# Mutating a minibinder against ferrous iron transport protein A

The target was bacterial ferrous iron transport protein A, or possibly one domain of it.

Target sequence: MYSLLANLRPGARGHVAAVDWDRMSLPEGRRLRELGLIEGANVELLHRGSLFLKDPLAVRVGRTTIIIRLAHAAAISIAEGAAA

Starting binder: SLKVTKETARKVLKVFLKFAGAEDASPEAKEKGANFILAVLKDAENPYEVRDSLANLLEEDKREGFKKEFSELVEALENQ

Predicted structure:
């Protein structure tokens, strides 16, 4: 059972189960891969925010904090739970 | 290292708004944006990962200018 990254509550943890890359432009998909948002990555939702029509999420990916748009987070499926 | 304060977050927000074309945002929207930036800056290992992530929210042709001004701001603040 998976949740969308876009729907996690702050503090929720899990790992990326799937990414629907077709819902992103090629440059945006490449950036997310470079940031480590790929299948198997450990993630934690840190903050939800408002930044002028962007609706950003702050996400911990491994040891890095990144900011992702809510729309792209809706393309990322998370298996919730503490890392094994 | 950068001292992460609300004042710093407001300065970062001002740079972001310039390159987002949103300098006329309401006081309430600016406060929410500053709070988000403050929270992210506090959680990050270094400000340059925040710089890169914020730049990705901007249109492509605005990203390098934003990164440059962000970096100049952070360097100035680290020297105080």

All structures and effects on binding described here were computed, and none was measured.

## Phenylalanine in place of Leu58

With phenylalanine in place of the binder's Leu58, predicted affinity was lower than for the starting design, which remained the baseline. This loop leucine had only grazed target Arg69, and the ring found no steady partner. Although binder Phe36 and Ile37 gained contact with target Leu51, hydrogen bonds from binder Ser53 and Leu57 to target Ile67 and Arg69 disappeared, which may have been the greater cost.

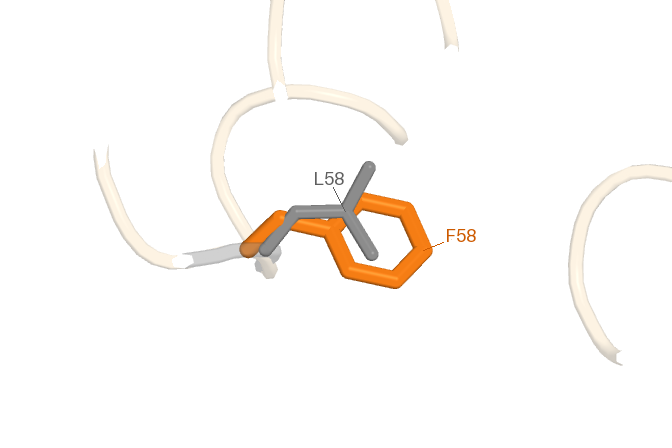
Phenylalanine in place of Leu58, with the old side chain gray and the new one orange; target residues, otherwise blue, are too distant to appear. Each close-up shows one of several predicted models, with close polar atoms joined by dashes; only those that persist from model to model count as bonds in the text.

## Alanine in place of Leu17

Alanine in place of Leu17, in the binder's first helix, gave higher predicted affinity and became the baseline. The leucine had hardly met target Phe52, whereas the alanine sat against it. Binder Lys30 also reached that ring, and binder Phe16 reached target Lys54. Trimming the side chain probably let the target's loop settle closer.

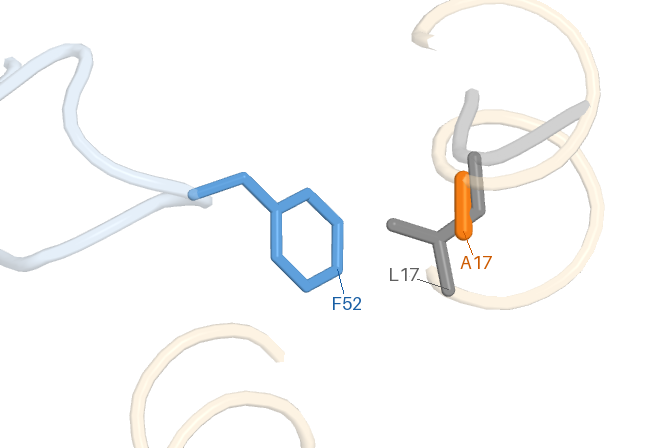
Alanine in place of Leu17, beside target Phe52.

## Tryptophan in place of Phe36, histidine in place of Ala39

Predicted affinity was far lower with tryptophan in place of Phe36 and histidine in place of Ala39, both in the binder's second helix. The tryptophan kept most of the phenylalanine's partners, including target His47, Pro56 and Ile67, and traded target Leu57 for Leu51. The histidine lay against target His47 as the alanine had, while binder Val40 lost target Ile67. Crowding was a plausible cause, but neither mutation could be blamed individually.

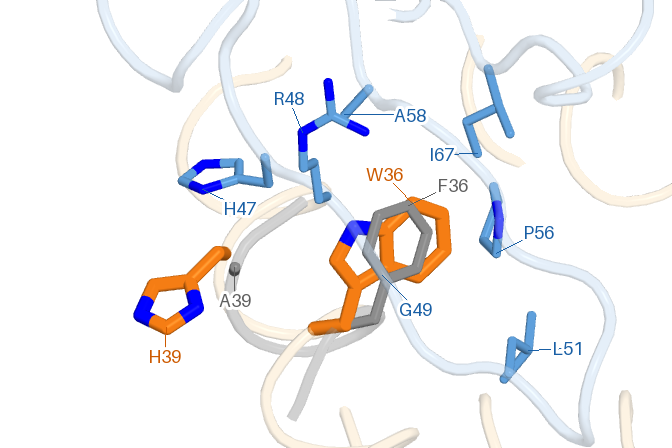
Tryptophan in place of Phe36 and histidine in place of Ala39, with target residues including His47, Leu51, Pro56 and Ile67.

## Phenylalanine in place of Ala22, serine in place of Ala39

A variant with phenylalanine in place of the binder's Ala22 and serine in place of Ala39 had about the same predicted affinity and was not kept. Both replacements retained the old partners, target Phe52 for loop position 22 and target His47 for position 39. Binder Phe36 slipped away from target His47 and Leu57, with no evident net penalty.

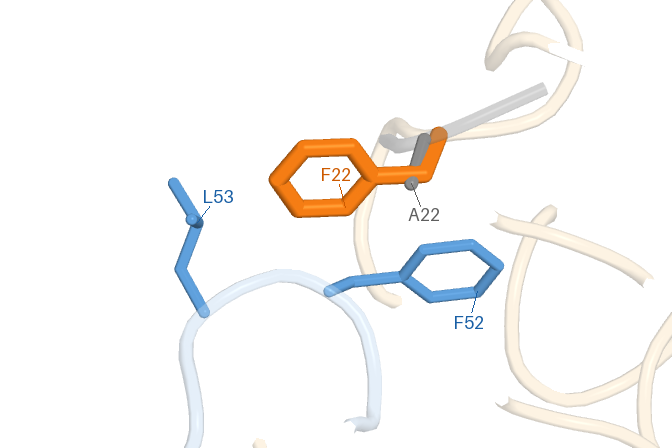
Phenylalanine in place of Ala22, near target Phe52 and Leu53.

## Methionine in place of Ala25, arginine in place of Glu60

Methionine in place of Ala25, in a binder loop, and arginine in place of Glu60, in the fourth helix, together lowered predicted affinity. The methionine simply inherited the contact with target Phe52, while binder Lys30 lost its own. The glutamate had brushed target Arg31, and the arginine held no steady contact. Either extra bulk beside the ring or a charge reversal near a target arginine could have been responsible.

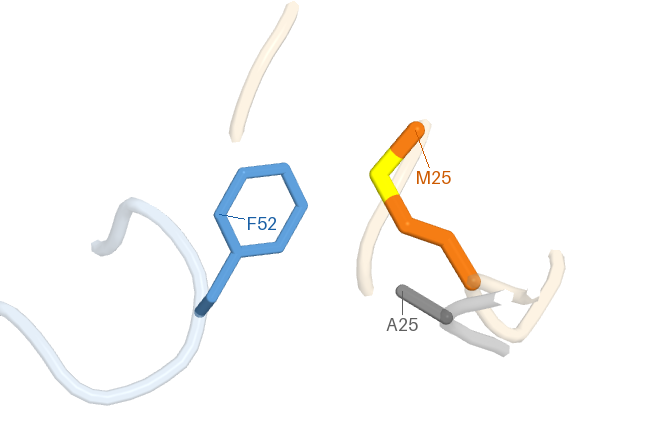
Methionine in place of Ala25, beside target Phe52.

## Tyrosine in place of Leu57

Predicted affinity was lower with tyrosine in place of Leu57, in the binder's third helix. The leucine had rested on target Ile67, its backbone hydrogen-bonded to target Lys54 and Arg69. The tyrosine spread over target Lys54, Pro56 and Ile67 through Arg69, bonding instead to the backbone of Ile68 and Arg69, while binder Phe16 lost target Lys54. The broader contact did not explain the decline, though burying a hydroxyl can cost more than its hydrogen bonds repay.

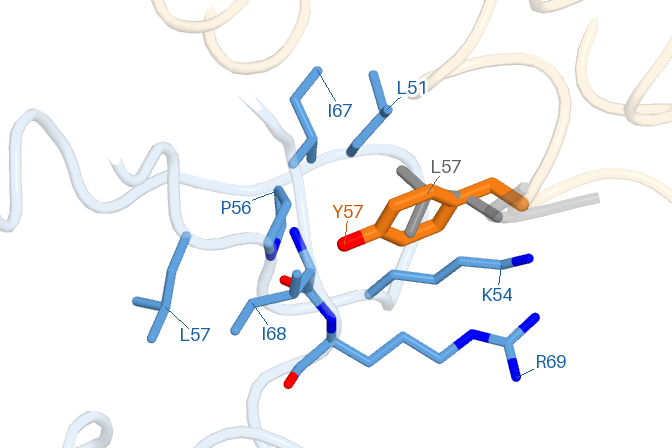
Tyrosine in place of binder Leu57, with target residues including Lys54, Pro56, Ile67, Ile68 and Arg69.

## Arginine in place of Ala44, isoleucine in place of Leu57

Combining arginine in place of the binder's Ala44 with isoleucine in place of its Leu57 gave lower predicted affinity. The loop alanine had skimmed target Thr65; the arginine leaned on it and bonded to the backbone of target Arg63, but brought positive charge close to target Arg60. The isoleucine touched more of the target but lacked the leucine's backbone hydrogen bonds, and binder Ser53 switched its bond from the backbone of target Ile67 to that of Thr65. Repulsion or a shifted helix might have accounted for the result.

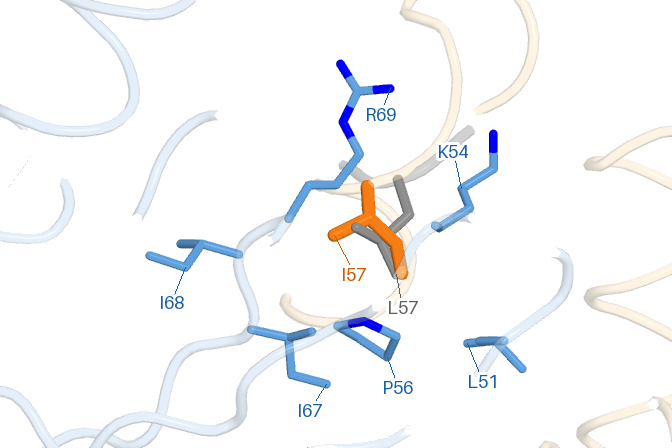
Isoleucine in place of binder Leu57, with target residues including Lys54, Ile67, Ile68 and Arg69.

## Tryptophan in place of Asn56

With tryptophan in place of Asn56, in the binder's third helix, predicted affinity was higher, and the mutation joined Ala17 in the baseline. The asparagine had contacted only target Arg31, whereas the indole covered Pro27, Glu28 and Arg31 on the target's helix. Binder Ser53 also gained a hydrogen bond to that arginine. A broad, flat ring probably suited the surface formed by the proline and the aliphatic stems of the charged residues.

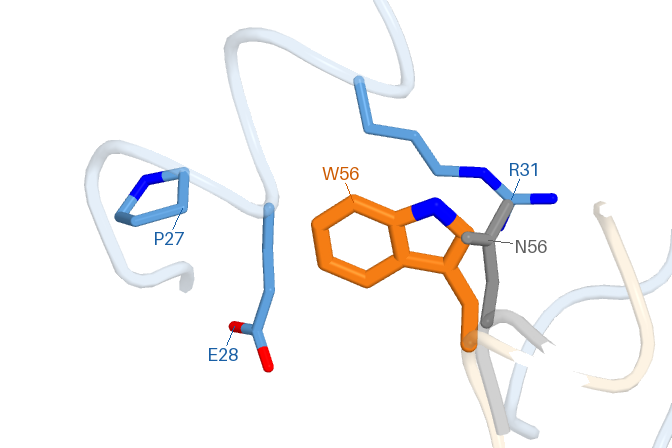
Tryptophan in place of Asn56, with target Pro27, Glu28 and Arg31.

## Glycine in place of Ala22

Glycine in place of the binder's Ala22 left predicted affinity essentially unchanged, and the baseline stood. Without its methyl group, this loop residue only grazed target Phe52. Binder Lys30 also lost that ring, while binder Ile37 gained target Leu51. The methyl contact therefore seemed dispensable.

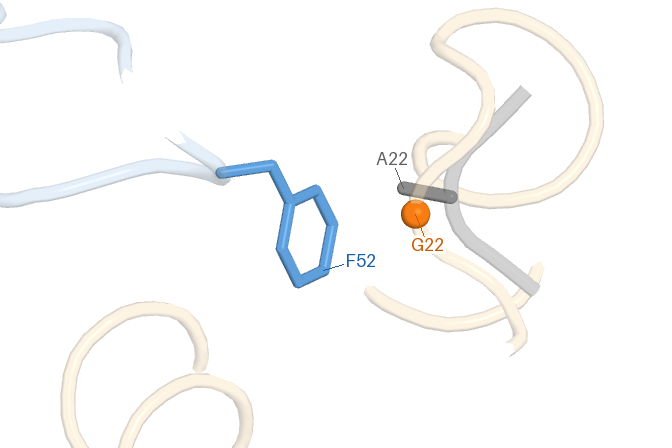
Glycine in place of Ala22, near target Phe52.

## Alanine in place of Gly33

Predicted affinity stayed about level with alanine in place of Gly33, in the binder's second helix, so the glycine was retained. It had made only glancing contact with target Ser50 and Leu51. The alanine nestled against target Leu51 and Phe52, and binder Phe36 and Ile37 also reached that leucine. Why these additions brought no benefit was not apparent from the contacts.

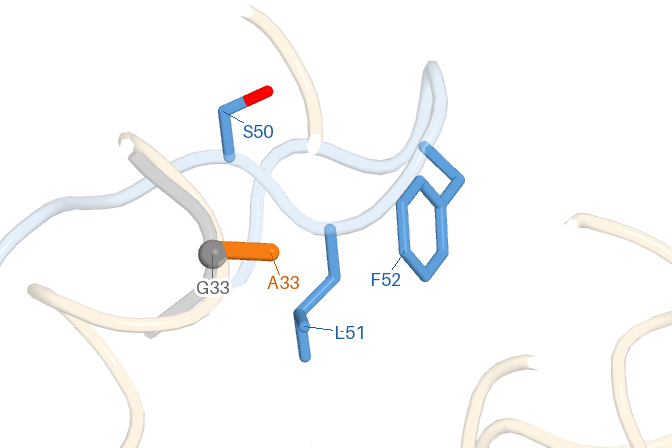
Alanine in place of Gly33, with target Ser50, Leu51 and Phe52.

## Leucine in place of Val40, aspartate in place of Leu58

Leucine in place of the binder's Val40, together with aspartate in place of Leu58, made predicted affinity far lower. Position 40, in the second helix, still rested on target Ile67. Position 58 exchanged its faint contact with target Arg69 for one with target Glu28, putting like charges side by side. Hydrogen bonds from binder Asp43 to target Arg60 and from binder Glu49 to target Thr65 were also lost. Repulsion was a likely contributor, although the larger residue at position 40 may have mattered too.

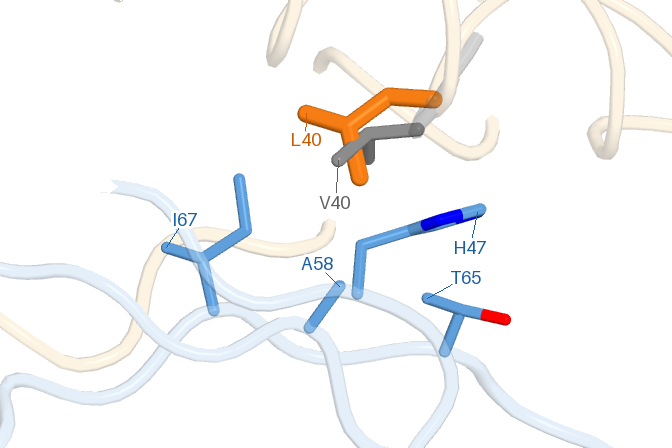
Leucine in place of Val40, with target His47, Ala58, Thr65 and Ile67.

## Tyrosine in place of Leu57, beside Trp56

On the baseline that now carried Trp56, tyrosine in place of the binder's Leu57 again gave lower predicted affinity. The ring extended the leucine's packing from target Lys54 and Ile67 to Pro56, Ile68 and Arg69, and bonded to the backbone of Ile68. As before, the leucine's backbone hydrogen bonds vanished and binder Phe16 lost target Lys54. The penalty thus appeared with either neighbor at position 56.

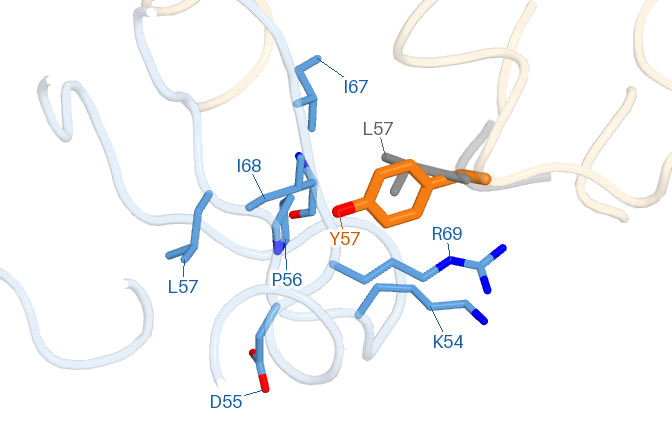
Tyrosine in place of binder Leu57, with target Lys54 through Leu57 and Ile67 through Arg69.

## Methionine in place of Ala29

Methionine in place of Ala29, in the binder's second helix, made no appreciable difference to predicted affinity and was not carried forward. Where the alanine had scarcely reached target Phe52, the methionine lay against both Phe52 and Leu53. Binder Lys30 lost its contact with the ring, so one interaction may simply have replaced another.

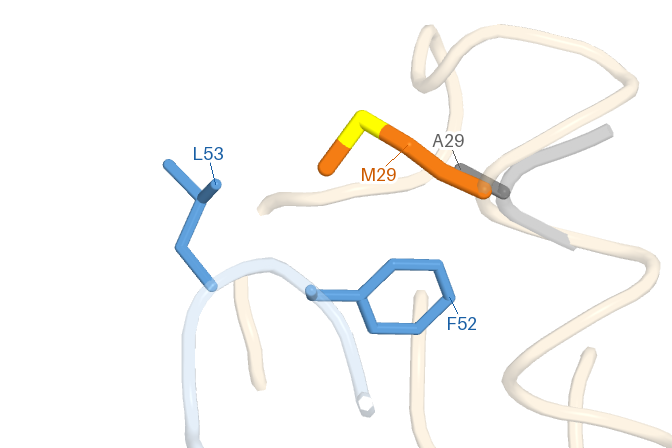
Methionine in place of Ala29, with target Phe52 and Leu53.

## Glutamate in place of Lys32, phenylalanine in place of Leu57

A variant with glutamate in place of the binder's Lys32 and phenylalanine in place of its Leu57 had higher predicted affinity, and both mutations entered the baseline. In the second helix, the glutamate settled against target Ser50, which the lysine had only brushed. The phenylalanine added target Pro56, Ile68 and Arg69 to the leucine's packing partners, and binder Glu49 closed onto target Thr65.

As with tyrosine, the leucine's backbone hydrogen bonds and the contact between binder Phe16 and target Lys54 were lost, so those losses alone seemed insufficient to explain the tyrosine variants. The site may have preferred a ring without a hydroxyl, but the glutamate's share of the gain was never separated.

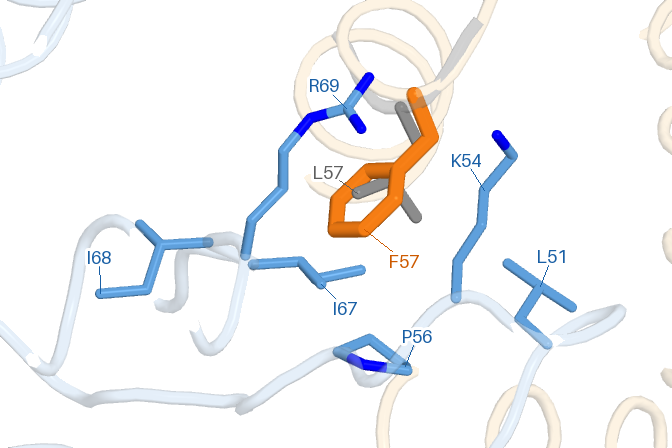
Phenylalanine in place of binder Leu57, with target residues including Lys54, Pro56, Ile67, Ile68 and Arg69.

## Leucine in place of Phe16, tyrosine in place of Phe36

Predicted affinity was lower with leucine in place of the binder's Phe16 and tyrosine in place of Phe36. The leucine, in the first helix, kept contact with target Leu51 and Phe52. The tyrosine occupied much the same site as before and added target Leu51, but hydrogen-bonded to the backbone of target Ala58 instead of packing against that residue. A smaller hydrophobic surface at position 16 or a buried hydroxyl at position 36 could each have been costly.

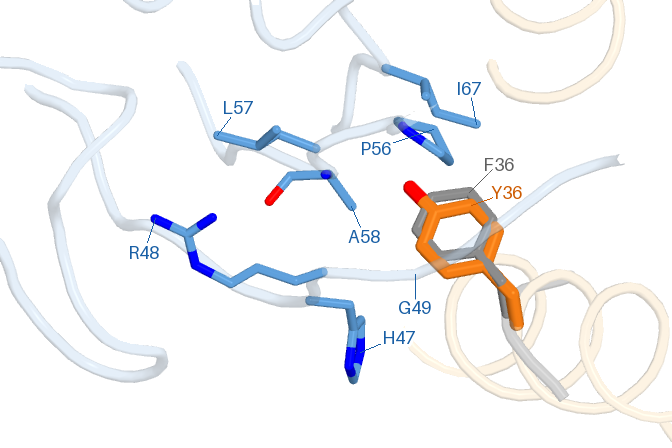
Tyrosine in place of Phe36, with target residues including His47, Pro56, Ala58 and Ile67.

## Lysine in place of Phe16

Lysine in place of the binder's Phe16 lowered predicted affinity. The phenylalanine had covered target Leu51 and Phe52, whereas the lysine made no lasting contact with the target. A new contact between binder Glu45 and target Arg63 evidently did not compensate. The likeliest explanation was that the target's hydrophobic loop had lost a nonpolar partner.

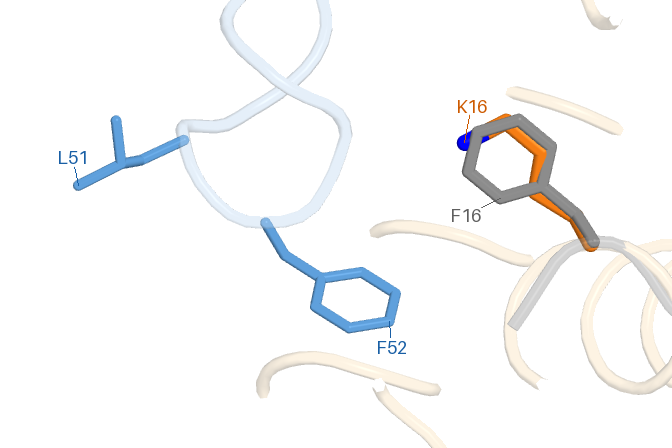
Lysine in place of Phe16, with target Leu51 and Phe52.

## Asparagine in place of Trp56, leucine in place of Phe57

Restoring asparagine in place of the binder's Trp56 and leucine in place of Phe57 gave far lower predicted affinity. Position 56 let go of target Pro27 and Glu28, and packing at position 57 shrank to target Lys54 and Ile67, although the leucine's backbone hydrogen bonds returned. Binder Ser53 also lost its bond to target Arg31. With Glu32 still present in the binder, this supported the value of the aromatic pair without dividing the credit between them.

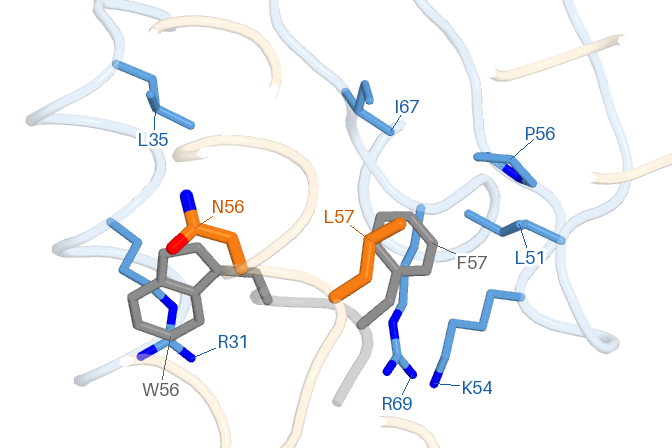
Asparagine in place of Trp56 and leucine in place of Phe57, with target residues including Arg31, Lys54, Pro56, Ile67 and Arg69.

## Isoleucine in place of Phe36

With isoleucine in place of the binder's Phe36, predicted affinity was far lower. The ring had spanned target His47, Arg48, Gly49, Pro56, Ala58 and Ile67, of which the isoleucine reached only Ile67. Contacts around the target's loop rearranged, binder Ala17 lost target Phe52, and binder Asp43 lost its hydrogen bond to target His47. Hydrophobicity alone seemed insufficient, probably because a short, branched side chain could not fill the site.

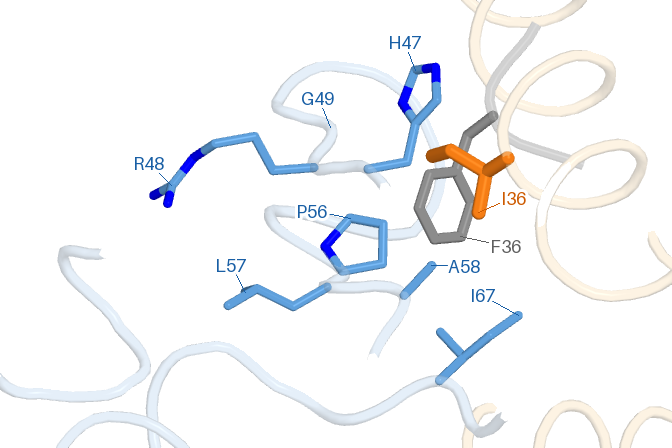
Isoleucine in place of Phe36, with target His47 through Gly49, Pro56 through Ala58, and Ile67.

## The final design and what the predictions favored

The best design carried alanine in place of Leu17, glutamate in place of Lys32, tryptophan in place of Asn56 and phenylalanine in place of Leu57. Its predicted affinity was far higher than that of the starting binder, and its interface was modelled with confidence.

Final binder: SLKVTKETARKVLKVFAKFAGAEDASPEAKEEGANFILAVLKDAENPYEVRDSLAWFLEEDKREGFKKEFSELVEALENQ

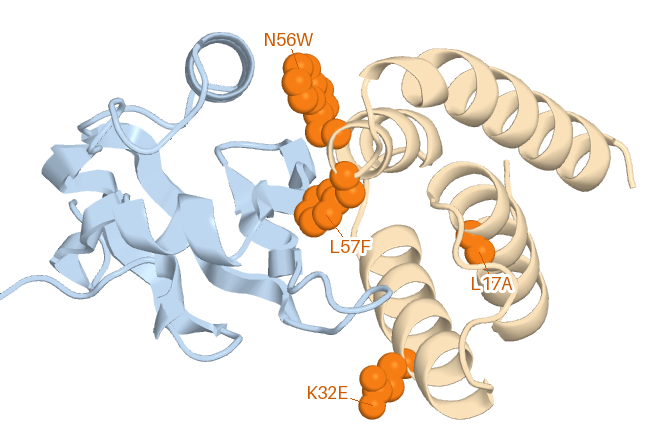
The whole final complex, with the target pale blue, the binder pale orange and the side chains that differ from the start as orange spheres.

The predictions favored a binder anchored by aromatic side chains. Phenylalanine suited position 36, between target His47, Pro56 and Ile67, and tryptophan suited position 56, over target Pro27, Glu28 and Arg31. Phenylalanine at position 57, introduced together with glutamate at 32, covered target Lys54, Pro56 and Ile67 through Arg69. Around these rings, binder Val40 and Leu54 supplied aliphatic contact with target Ile67, while binder Asp43, Glu49 and Ser53 hydrogen-bonded to the target's strands.

At the target's Leu51 and Phe52, the predictions favored a hydrophobic phenylalanine at binder position 16 and a small alanine at 17. Variants with more bulk at positions 22, 25, 29 or 33 gained nothing. The clearest things to avoid were lysine at 16, isoleucine at 36, tyrosine at 57 and phenylalanine at 58. Paired mutations also argued, less directly, against larger or more polar rings at 36 and against placing like charges beside target Glu28 or Arg60.